Sequence changes in a minibinder against a PD-(D/E)XK endonuclease-like domain-containing protein

The target was a PD-(D/E)XK endonuclease-like domain-containing protein, possibly a single domain of it.

Target sequence: MKNNDNLLRFDNRYIKISDIASQYYCEKKVELKYVHGDIDTEEKLLGREKHGEIAQELVEVKMQQAWEQIFTTNHFSLSESLFFAKYKDNYLVFKPDRVLFVAGLPKILIEFKFSRYSRPFISHHVQLQTEGYLLSKLGFDVSTLYYLVIIAPINADRDSKYLSDIPKRIYEKIRPYTKEKHYIFRDVNAYLYKFNKETAKKNFKWALEYWNKERDAQLTDNKNKCRSCEYNQSCNKN

Starting binder sequence: MLTKIEKLQAALDILESIDDDDENSLYPFKFPDKDSIEAMKIVIRDLIKNPDPDDDLAKAFIQQVKIMLSQRKRRR

Predicted complex (target, then binder):
Amino acid sequence: MKNNDNLLRFDNRYIKISDIASQYYCEKKVELKYVHGDIDTEEKLLGREKHGEIAQELVEVKMQQAWEQIFTTNHFSLSESLFFAKYKDNYLVFKPDRVLFVAGLPKILIEFKFSRYSRPFISHHVQLQTEGYLLSKLGFDVSTLYYLVIIAPINADRDSKYLSDIPKRIYEKIRPYTKEKHYIFRDVNAYLYKFNKETAKKNFKWALEYWNKERDAQLTDNKNKCRSCEYNQSCNKN
Amino acid sequence: MLTKIEKLQAALDILESIDDDDENSLYPFKFPDKDSIEAMKIVIRDLIKNPDPDDDLAKAFIQQVKIMLSQRKRRR
């Protein structure tokens, strides 16, 4: 049994990149979610299984036919697919909302948000940057990669062709000198950023310290986050 | 209705049954990493032991295996 010495926190063999992103919101909240999650998970599973199964079935059928084209054809957009990156004896798992590929090159990693907030949070950056970093570890050439946070109003139509077409429209506007840019499409705010491998690597290494049991979970400095936290009662926020 | 663990076990059983001589075309995703099926099995085994508190990962795996089965059934 010696070869299991590399088990992560909670004896996991995997880390979700969404949890790495959440560590930059509040790492203690991530810990409490794993400690108390069984109760919330069962309720969320039953309610979300029915809805997500319908939407996922439609998306996955299109995605399935398109996956074969990543490496064999020209422009291709991949939605809602699981990625696995091996790191030592463990797996890093992520599911980007969308990735735009051009002849096997990932060009834009996309995240769609439906929010009253009009600007990206640090956690959105960390998620997309970490996903880009992991694409490079999977062997993709990320030298021309961008990431894109699309923020639509809470009540926007999630199935809108208008929203779905934004990444392609932005791709057509990118120039060699483009680093970061804010686009406005009616009431939708799209924030484009150049992928930065060194920043992504630093964020990733910090997040892994927790999963590798090298430090305790850190509590957010922002007490406003604690007011809305579902683990407020069980959190020893000192 | 099957529980989350029963659904994960069914997905794992399916993956174990097709790992012998099956083409990588049986699942919708091909990466340079040739361990993709083995990675799925390892992560699913771990999800059965240590459930994902958000349940998003379990749901995604079950769906991915359903698609693989649908493709195999349609071609046969």
């Amino acid at each position: 049994m010696k070869n299991n010495d590399n088990l992560l926190r909670f004896d996991n063999r995997y880390i979700k990149i969404s949890d790495i992103a959440s560590q930059y919101y509040c790492e203690k909240k991530v810990e409490l979610k794993y400690v108390h999650g069984d109760i919330d998970t069962e309720e969320k599973l039953l309610g979300r299984e029915k809805h997500g199964e319908i939407a996922q079935e439609l998306v996955e059928v299109k995605m399935q036919q398109a996956w074969e084209q990543i490496f064999t054809t020209n422009h291709f957009s991949l939605s809602e697919s699981l990625f696995f990156a091996k790191y030592k004896d463990n797996y890093l798992v992520f599911k980007p909302d969308r990735v735009l590929f051009v002849a096997g090159l990932p060009k834009i990693l996309i995240e769609f948000k439906f929010s009253r907030y009009s600007r990206p949070f640090i956690s959105h950056h960390v998620q997309l940057q970490t996903e880009g970093y992991l694409l490079s570890k999977l062997g993709f050439d990320v030298s021309t990669l961008y990431y894109l946070v699309i923020i639509a109003p809470i009540n926007a139509d999630r199935d809108s062709k208008y929203l779905s077409d934004i990444p392609k429209r932005i791709y057509e506007k990118i120039r060699p000198y483009t680093k970061e840019k804010h686009y406005i499409f009616r009431d939708v705010n799209a924030y484009l950023y150049k992928f930065n491998k060194e920043t992504a690597k630093k964020n990733f290494k910090w997040a892994l310290e927790y999963w590798n049991k090298e430090r305790d979970a850190q509590l957010t400095d922002n007490k406003n986050k604690c007011r809305s936290c579902e683990y407020n009662q069980s959190c020893n926020k000192n | 209705m099957l529980t989350k663990i029963e659904k994960l076990q069914a997905a794992l059983d399916i993956l174990e049954s097709i790992d012998d001589d099956d083409e990588n075309s049986l699942y919708p995703f091909k990466f340079p990493d040739k361990d993709s099926i083995e990675a799925m099995k390892i992560v699913i085994r771990d999800l059965i032991k240590n459930p994902d508190p958000d349940d998003d990962l379990a749901k995604a795996f079950i769906q991915q295996v359903k698609i693989m089965l649908s493709q195999r059934k349609r071609r046969r």

All structures, and the effect of every sequence change, were inferred from computed predictions rather than measured.

The first mutant carried Q64H in the binder's fourth helix, where Gln64 only grazed target Leu82. It was predicted to bind far more weakly than the starting design, which remained the current lead. The mutant could not be placed reliably on the target, and so faint an original contact did not explain the loss.

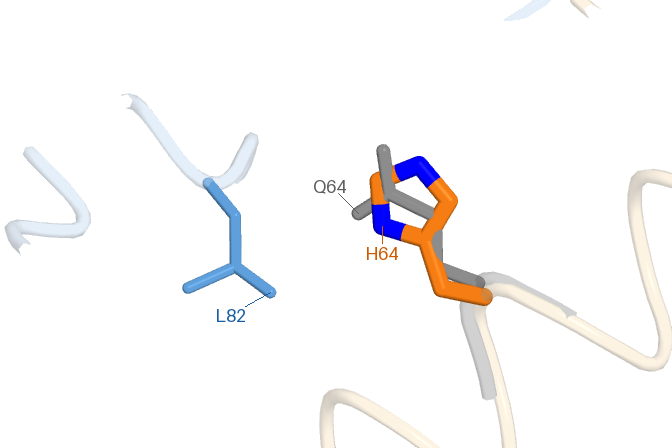
Q64H beside target Leu82, with the mutant laid onto the starting pose and, as in all close-ups, the old side chain gray, the new one orange and target residues blue. These views use one predicted model apiece and draw its polar contacts as dashes; the text counts only contacts that most of the models share.

The second mutant combined D46H in the third helix with A60D in the fourth. Asp46 had rested against target Asn12, Arg13 and Tyr14, hydrogen bonding to the Arg13 backbone, while Ala60 lay on target Leu82. This mutant was predicted to bind more tightly and became the current lead. His46 kept the packing without the hydrogen bond, and Asp60 stayed on Leu82 while forming a salt bridge with target Lys95. The binder also shifted: its Asp35 and Glu38 engaged target Lys86 and its Ser36 bonded to the backbone of target Phe84, although a salt bridge from binder Asp52 to target Lys16 was lost. The new charge pairs may have helped, but neither swap was tested alone.

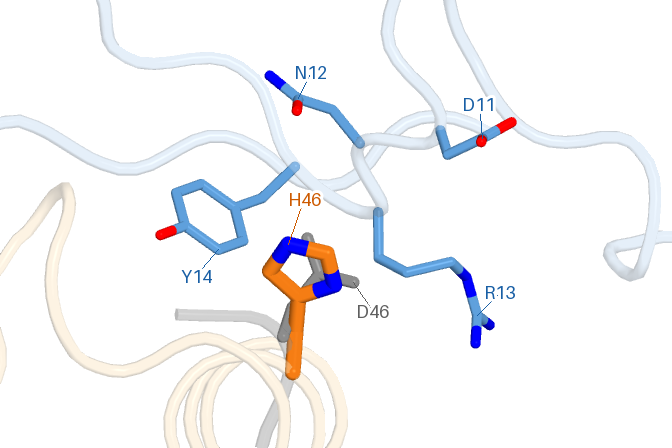
D46H with target Asp11, Asn12, Arg13 and Tyr14.

F31V altered a binder loop residue that nestled among target Trp67, Phe83, Leu138 and Phe140. Predicted binding was weaker than for the current lead, and the swap was dropped. Val31 still reached Leu138 and Phe140 but not Trp67 or Phe83, suggesting that this hydrophobic patch needed the length and broad face of an aromatic ring.

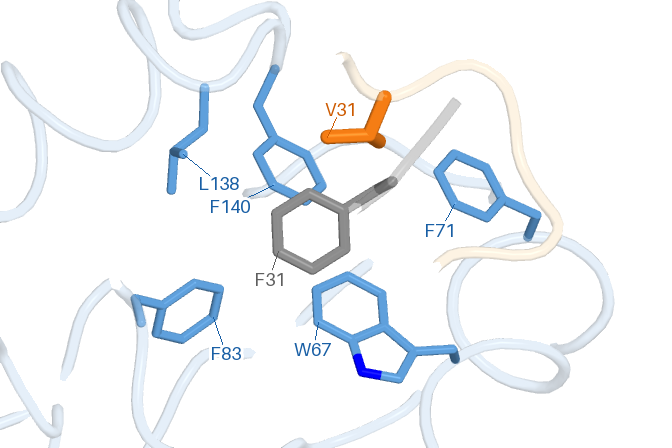
F31V among target Trp67, Phe71, Phe83, Leu138 and Phe140.

Next came D60E with R75Q, both in the fourth helix. Asp60 touched target Leu82 and paired with Lys95, whereas Arg75 merely brushed target Glu68. The mutant was predicted to bind much more weakly and was not kept. Gln75 remained marginal, and Glu60 held Leu82 but lost the salt bridge. Contacts with target Arg13, Lys16 and Val93 also lapsed elsewhere. The longer acid may have been poorly positioned for Lys95, though removing the charge of Arg75 could also have contributed.

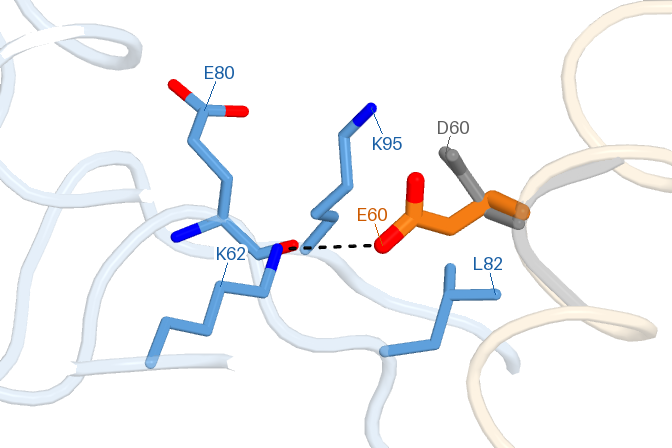
D60E near target Lys62, Glu80, Leu82 and Lys95.

D35E and M40E changed third-helix residues that lay against target Lys86 and Phe84, respectively. Together they were expected to bind more weakly, so the current lead stood. In a shifted pose, Glu35 hardly reached Lys86, and binder Glu38 lost its hold on target Lys86 and Tyr91. Glu40 remained on Phe84, where a carboxylate was probably a poorer partner for the ring than methionine, but the two effects could not be separated.

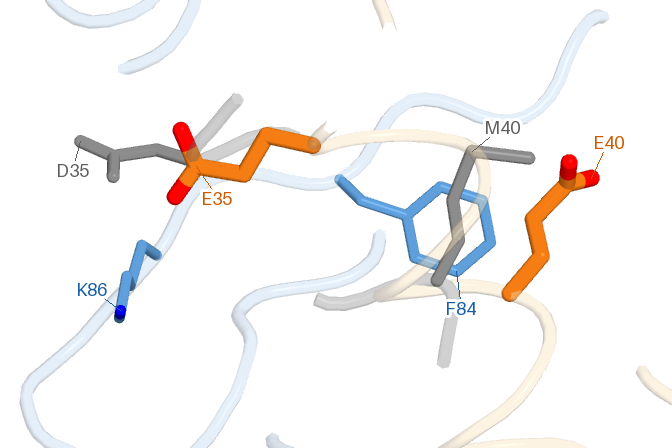
M40E and D35E with target Phe84 and Lys86.

In the same helix, E38Y was paired with I42V. Glu38 had formed a salt bridge with target Lys86 and a hydrogen bond with Tyr91, and Ile42 had contacted target Arg13 and Tyr91. Predicted binding was essentially unchanged, and neither swap was adopted. Tyr38 only skimmed Tyr91, and Val42 no longer reached Arg13. The binder moved, giving up contacts with target Trp67 and the Phe84 backbone while its Leu47 and Asp52 engaged target Tyr14. These gains may have offset the losses, so the Glu38 salt bridge appeared replaceable.

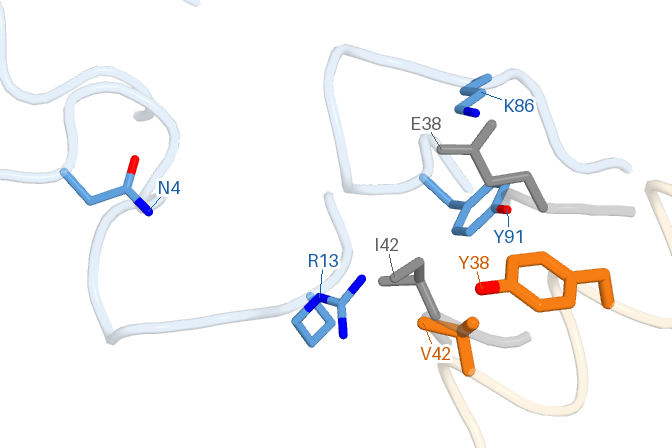
I42V and E38Y with target Asn4, Arg13, Lys86 and Tyr91.

Another mutant joined E38D, at that same partner of Lys86 and Tyr91, to L57Y in the fourth helix. Leu57 sat among target Tyr14, Leu82 and Val93. The pair was predicted to bind far more weakly and was discarded. No dependable pose emerged. Since the previous mutant had tolerated losing Glu38, crowding by the bulky Tyr57 was a plausible cause, although the shortened acid was not ruled out.

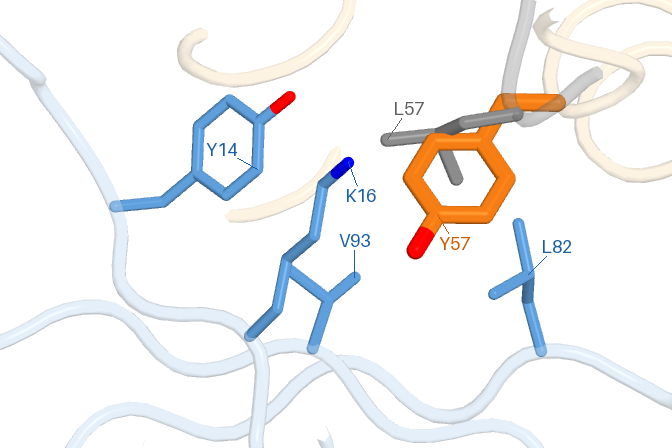
L57Y among target Tyr14, Lys16, Leu82 and Val93.

F29Y and L47S replaced a loop residue resting on target Phe71 and a third-helix residue at the fringe of target Tyr14. Much weaker binding was predicted, and the current lead was retained. The binder's placement was too uncertain to assign contacts. A hydroxyl may have been unwelcome beside Phe71, or serine may have removed hydrophobic support within the binder itself.

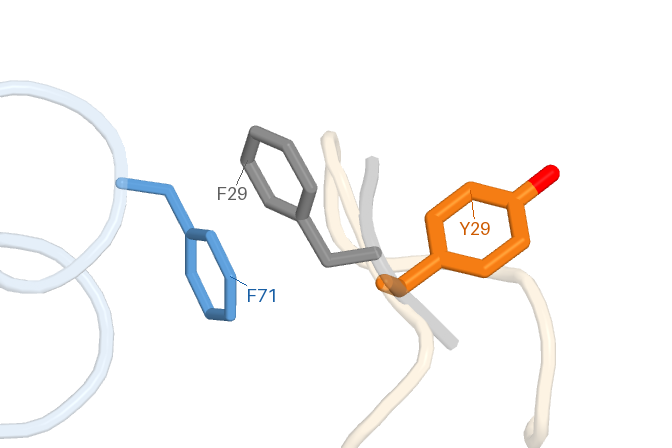
F29Y beside target Phe71.

Q64H was then tested on the current lead, in which Gln64 touched target Met63 and Leu82 and hydrogen bonded to the Leu82 backbone. This mutant was predicted to bind more weakly and was set aside. His64 lay against Leu82 and Phe84 without the hydrogen bond, and the binder shifted, gaining contacts with target Tyr14 but losing others with Phe71 and Lys86. Histidine thus fared poorly in both backgrounds, perhaps because its rigid ring fitted less readily than a flexible amide.

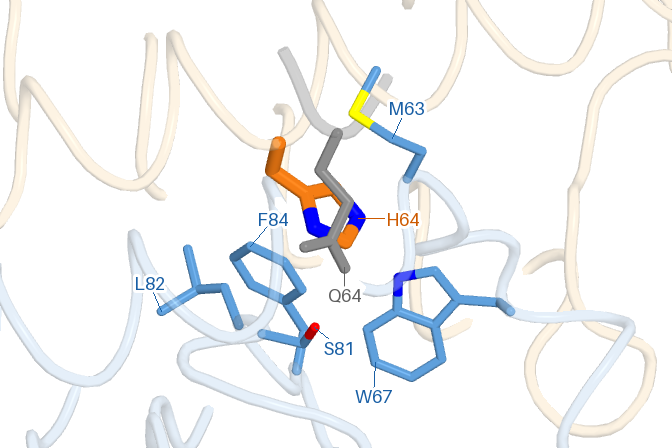
Q64H with target Met63, Trp67, Ser81, Leu82 and Phe84.

Y27F and Q71M were made together. The binder's loop residue Tyr27 leaned on target Trp67, and its fourth-helix Gln71 on target Gln64. The prediction was for weaker binding, and neither swap went forward. Phe27 made no persistent contact, while Met71 lay on Trp67. Methionine apparently did not compensate for the lost tyrosine contact, though either swap could have been responsible.

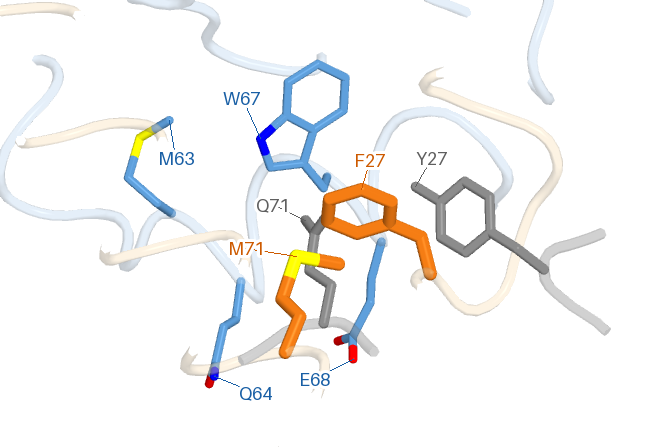
Q71M and Y27F with target Met63, Gln64, Trp67 and Glu68.

P53Q fell in the loop between the binder's third and fourth helices, where Pro53 had no lasting contact with the target. The mutant was predicted to bind more tightly and became the current lead, retaining D46H and A60D. Gln53 formed a hydrogen bond with target Asn12, while binder Ile67 lost contact with target Met63. The new polar link probably accounted for the gain, possibly aided by a less constrained loop.

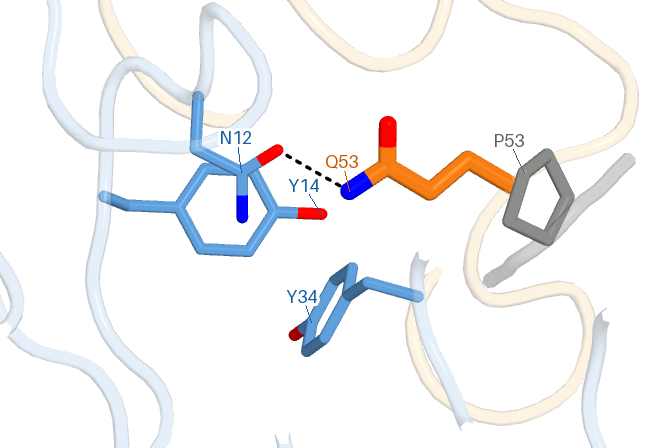
P53Q near target Asn12, Tyr14 and Tyr34.

K30I was combined with A39T. Lys30, in a binder loop, made no consistent contact, whereas Ala39 in the third helix faced target Phe84 and Tyr91. The mutant was predicted to bind about as tightly as the current lead, which was kept. Ile30 lightly touched target Trp67, Ile70, Leu78 and Ser81. Thr39 preserved the alanine's contacts and added target Ala85, including a hydrogen bond to its backbone, without evident benefit.

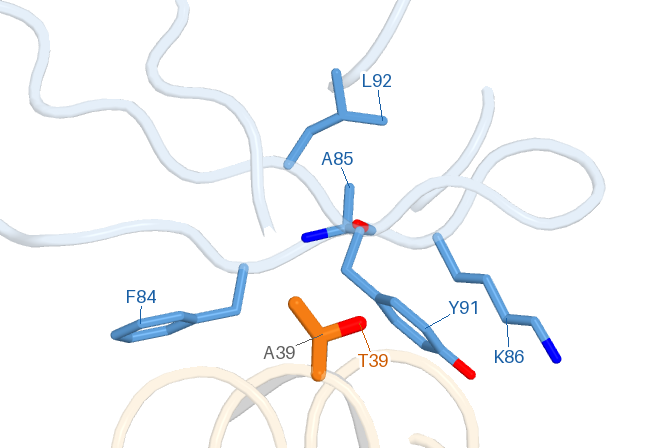
A39T with target Phe84, Ala85, Lys86, Tyr91 and Leu92.

A39T was also examined alone, again replacing the alanine against Phe84 and Tyr91. It left predicted binding about the same and was not adopted. The bond to Ala85 reappeared, and binder Ile67 regained target Met63. The bond may only have repaid the cost of stripping water from the hydroxyl. Comparison with the previous mutant suggested that K30I had also mattered little.

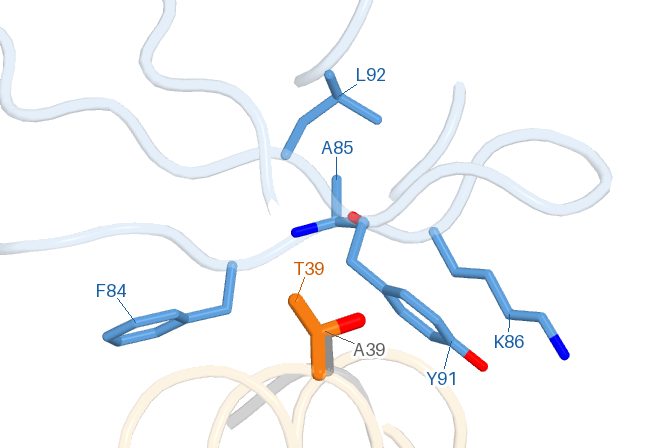
A39T as a single swap, with target Phe84, Ala85, Lys86, Tyr91 and Leu92.

The same A39T swap was paired with K49E, a third-helix change at a lysine that scarcely touched target Asn3. Again, predicted binding showed no clear change, and the current lead stayed. Glu49 formed a salt bridge with target Arg13, and Thr39 contacted Phe84, Ala85 and Tyr91 without the hydrogen bond. A charge pair at the edge of the interface may have been too exposed to add much.

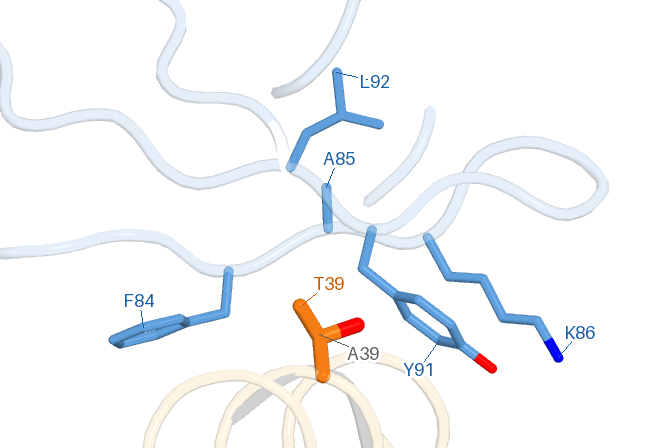
A39T in the mutant also carrying K49E, with target Phe84, Ala85, Lys86, Tyr91 and Leu92.

V43L and Q71V replaced a third-helix valine against target Tyr14 and Phe84 and a glutamine that glanced off target Gln65, Ala66 and Trp67. This mutant was predicted to bind far more weakly and was not carried forward. Val71 had no stable contact. Leu43 additionally reached target Arg13 and Tyr91, but the binder shifted and lost contacts with Lys86 and the Phe84 backbone. The larger side chain may have displaced the helix, although valine's poor helix-forming tendency at position 71 was another possible cause.

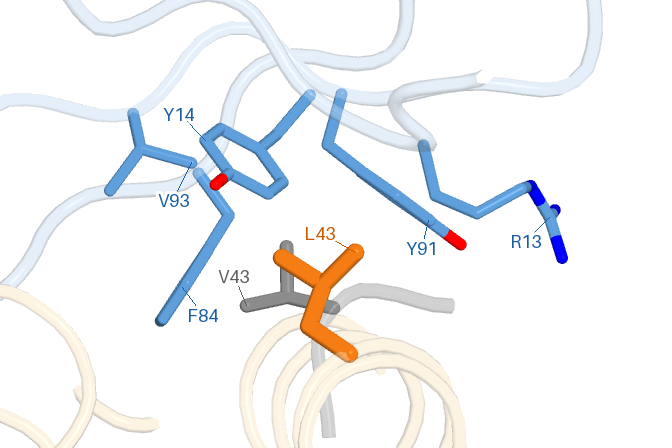
V43L among target Arg13, Tyr14, Phe84, Tyr91 and Val93.

The best design overall carried D46H, P53Q and A60D. It had a confidently modelled interface and was predicted to bind far more tightly than the starting design.

Final binder sequence: MLTKIEKLQAALDILESIDDDDENSLYPFKFPDKDSIEAMKIVIRHLIKNPDQDDDLAKDFIQQVKIMLSQRKRRR

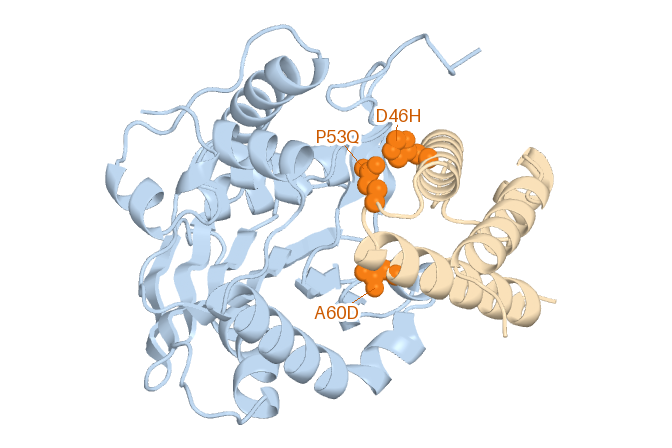
The final complex, with the target pale blue, the binder pale orange and side chains that differ from the start as orange spheres.

Overall, the predictions favored a closely fitted hydrophobic center, with binder Ala39, Met40, Ile42, Val43, Leu57 and Phe61 covering target Tyr14, Leu82, Phe84, Tyr91 and Val93. Beside it, they favored a large aromatic residue at binder position 31 for the patch around target Trp67 and Phe140, with binder Phe29 on target Phe71. The preferred polar contacts were binder Gln53 to target Asn12 and binder Gln64 to the Leu82 backbone, along with binder His46 by target Arg13 and binder Asp60 facing target Lys95, the last two supported only as a pair. Binder acids at 35, 38 and 54 complemented target Lys86 and Lys16, although Glu38 was not indispensable and threonine at 39 brought no clear gain.

The clearest swaps to avoid were valine at binder position 31 and histidine at 64. Larger residues at 43 and 57, a charge at 40, longer acids at 35 and 60, and the changes tried at 27, 29, 47, 71 and 75 were also disfavored, but only in double mutants, so their individual costs remained uncertain.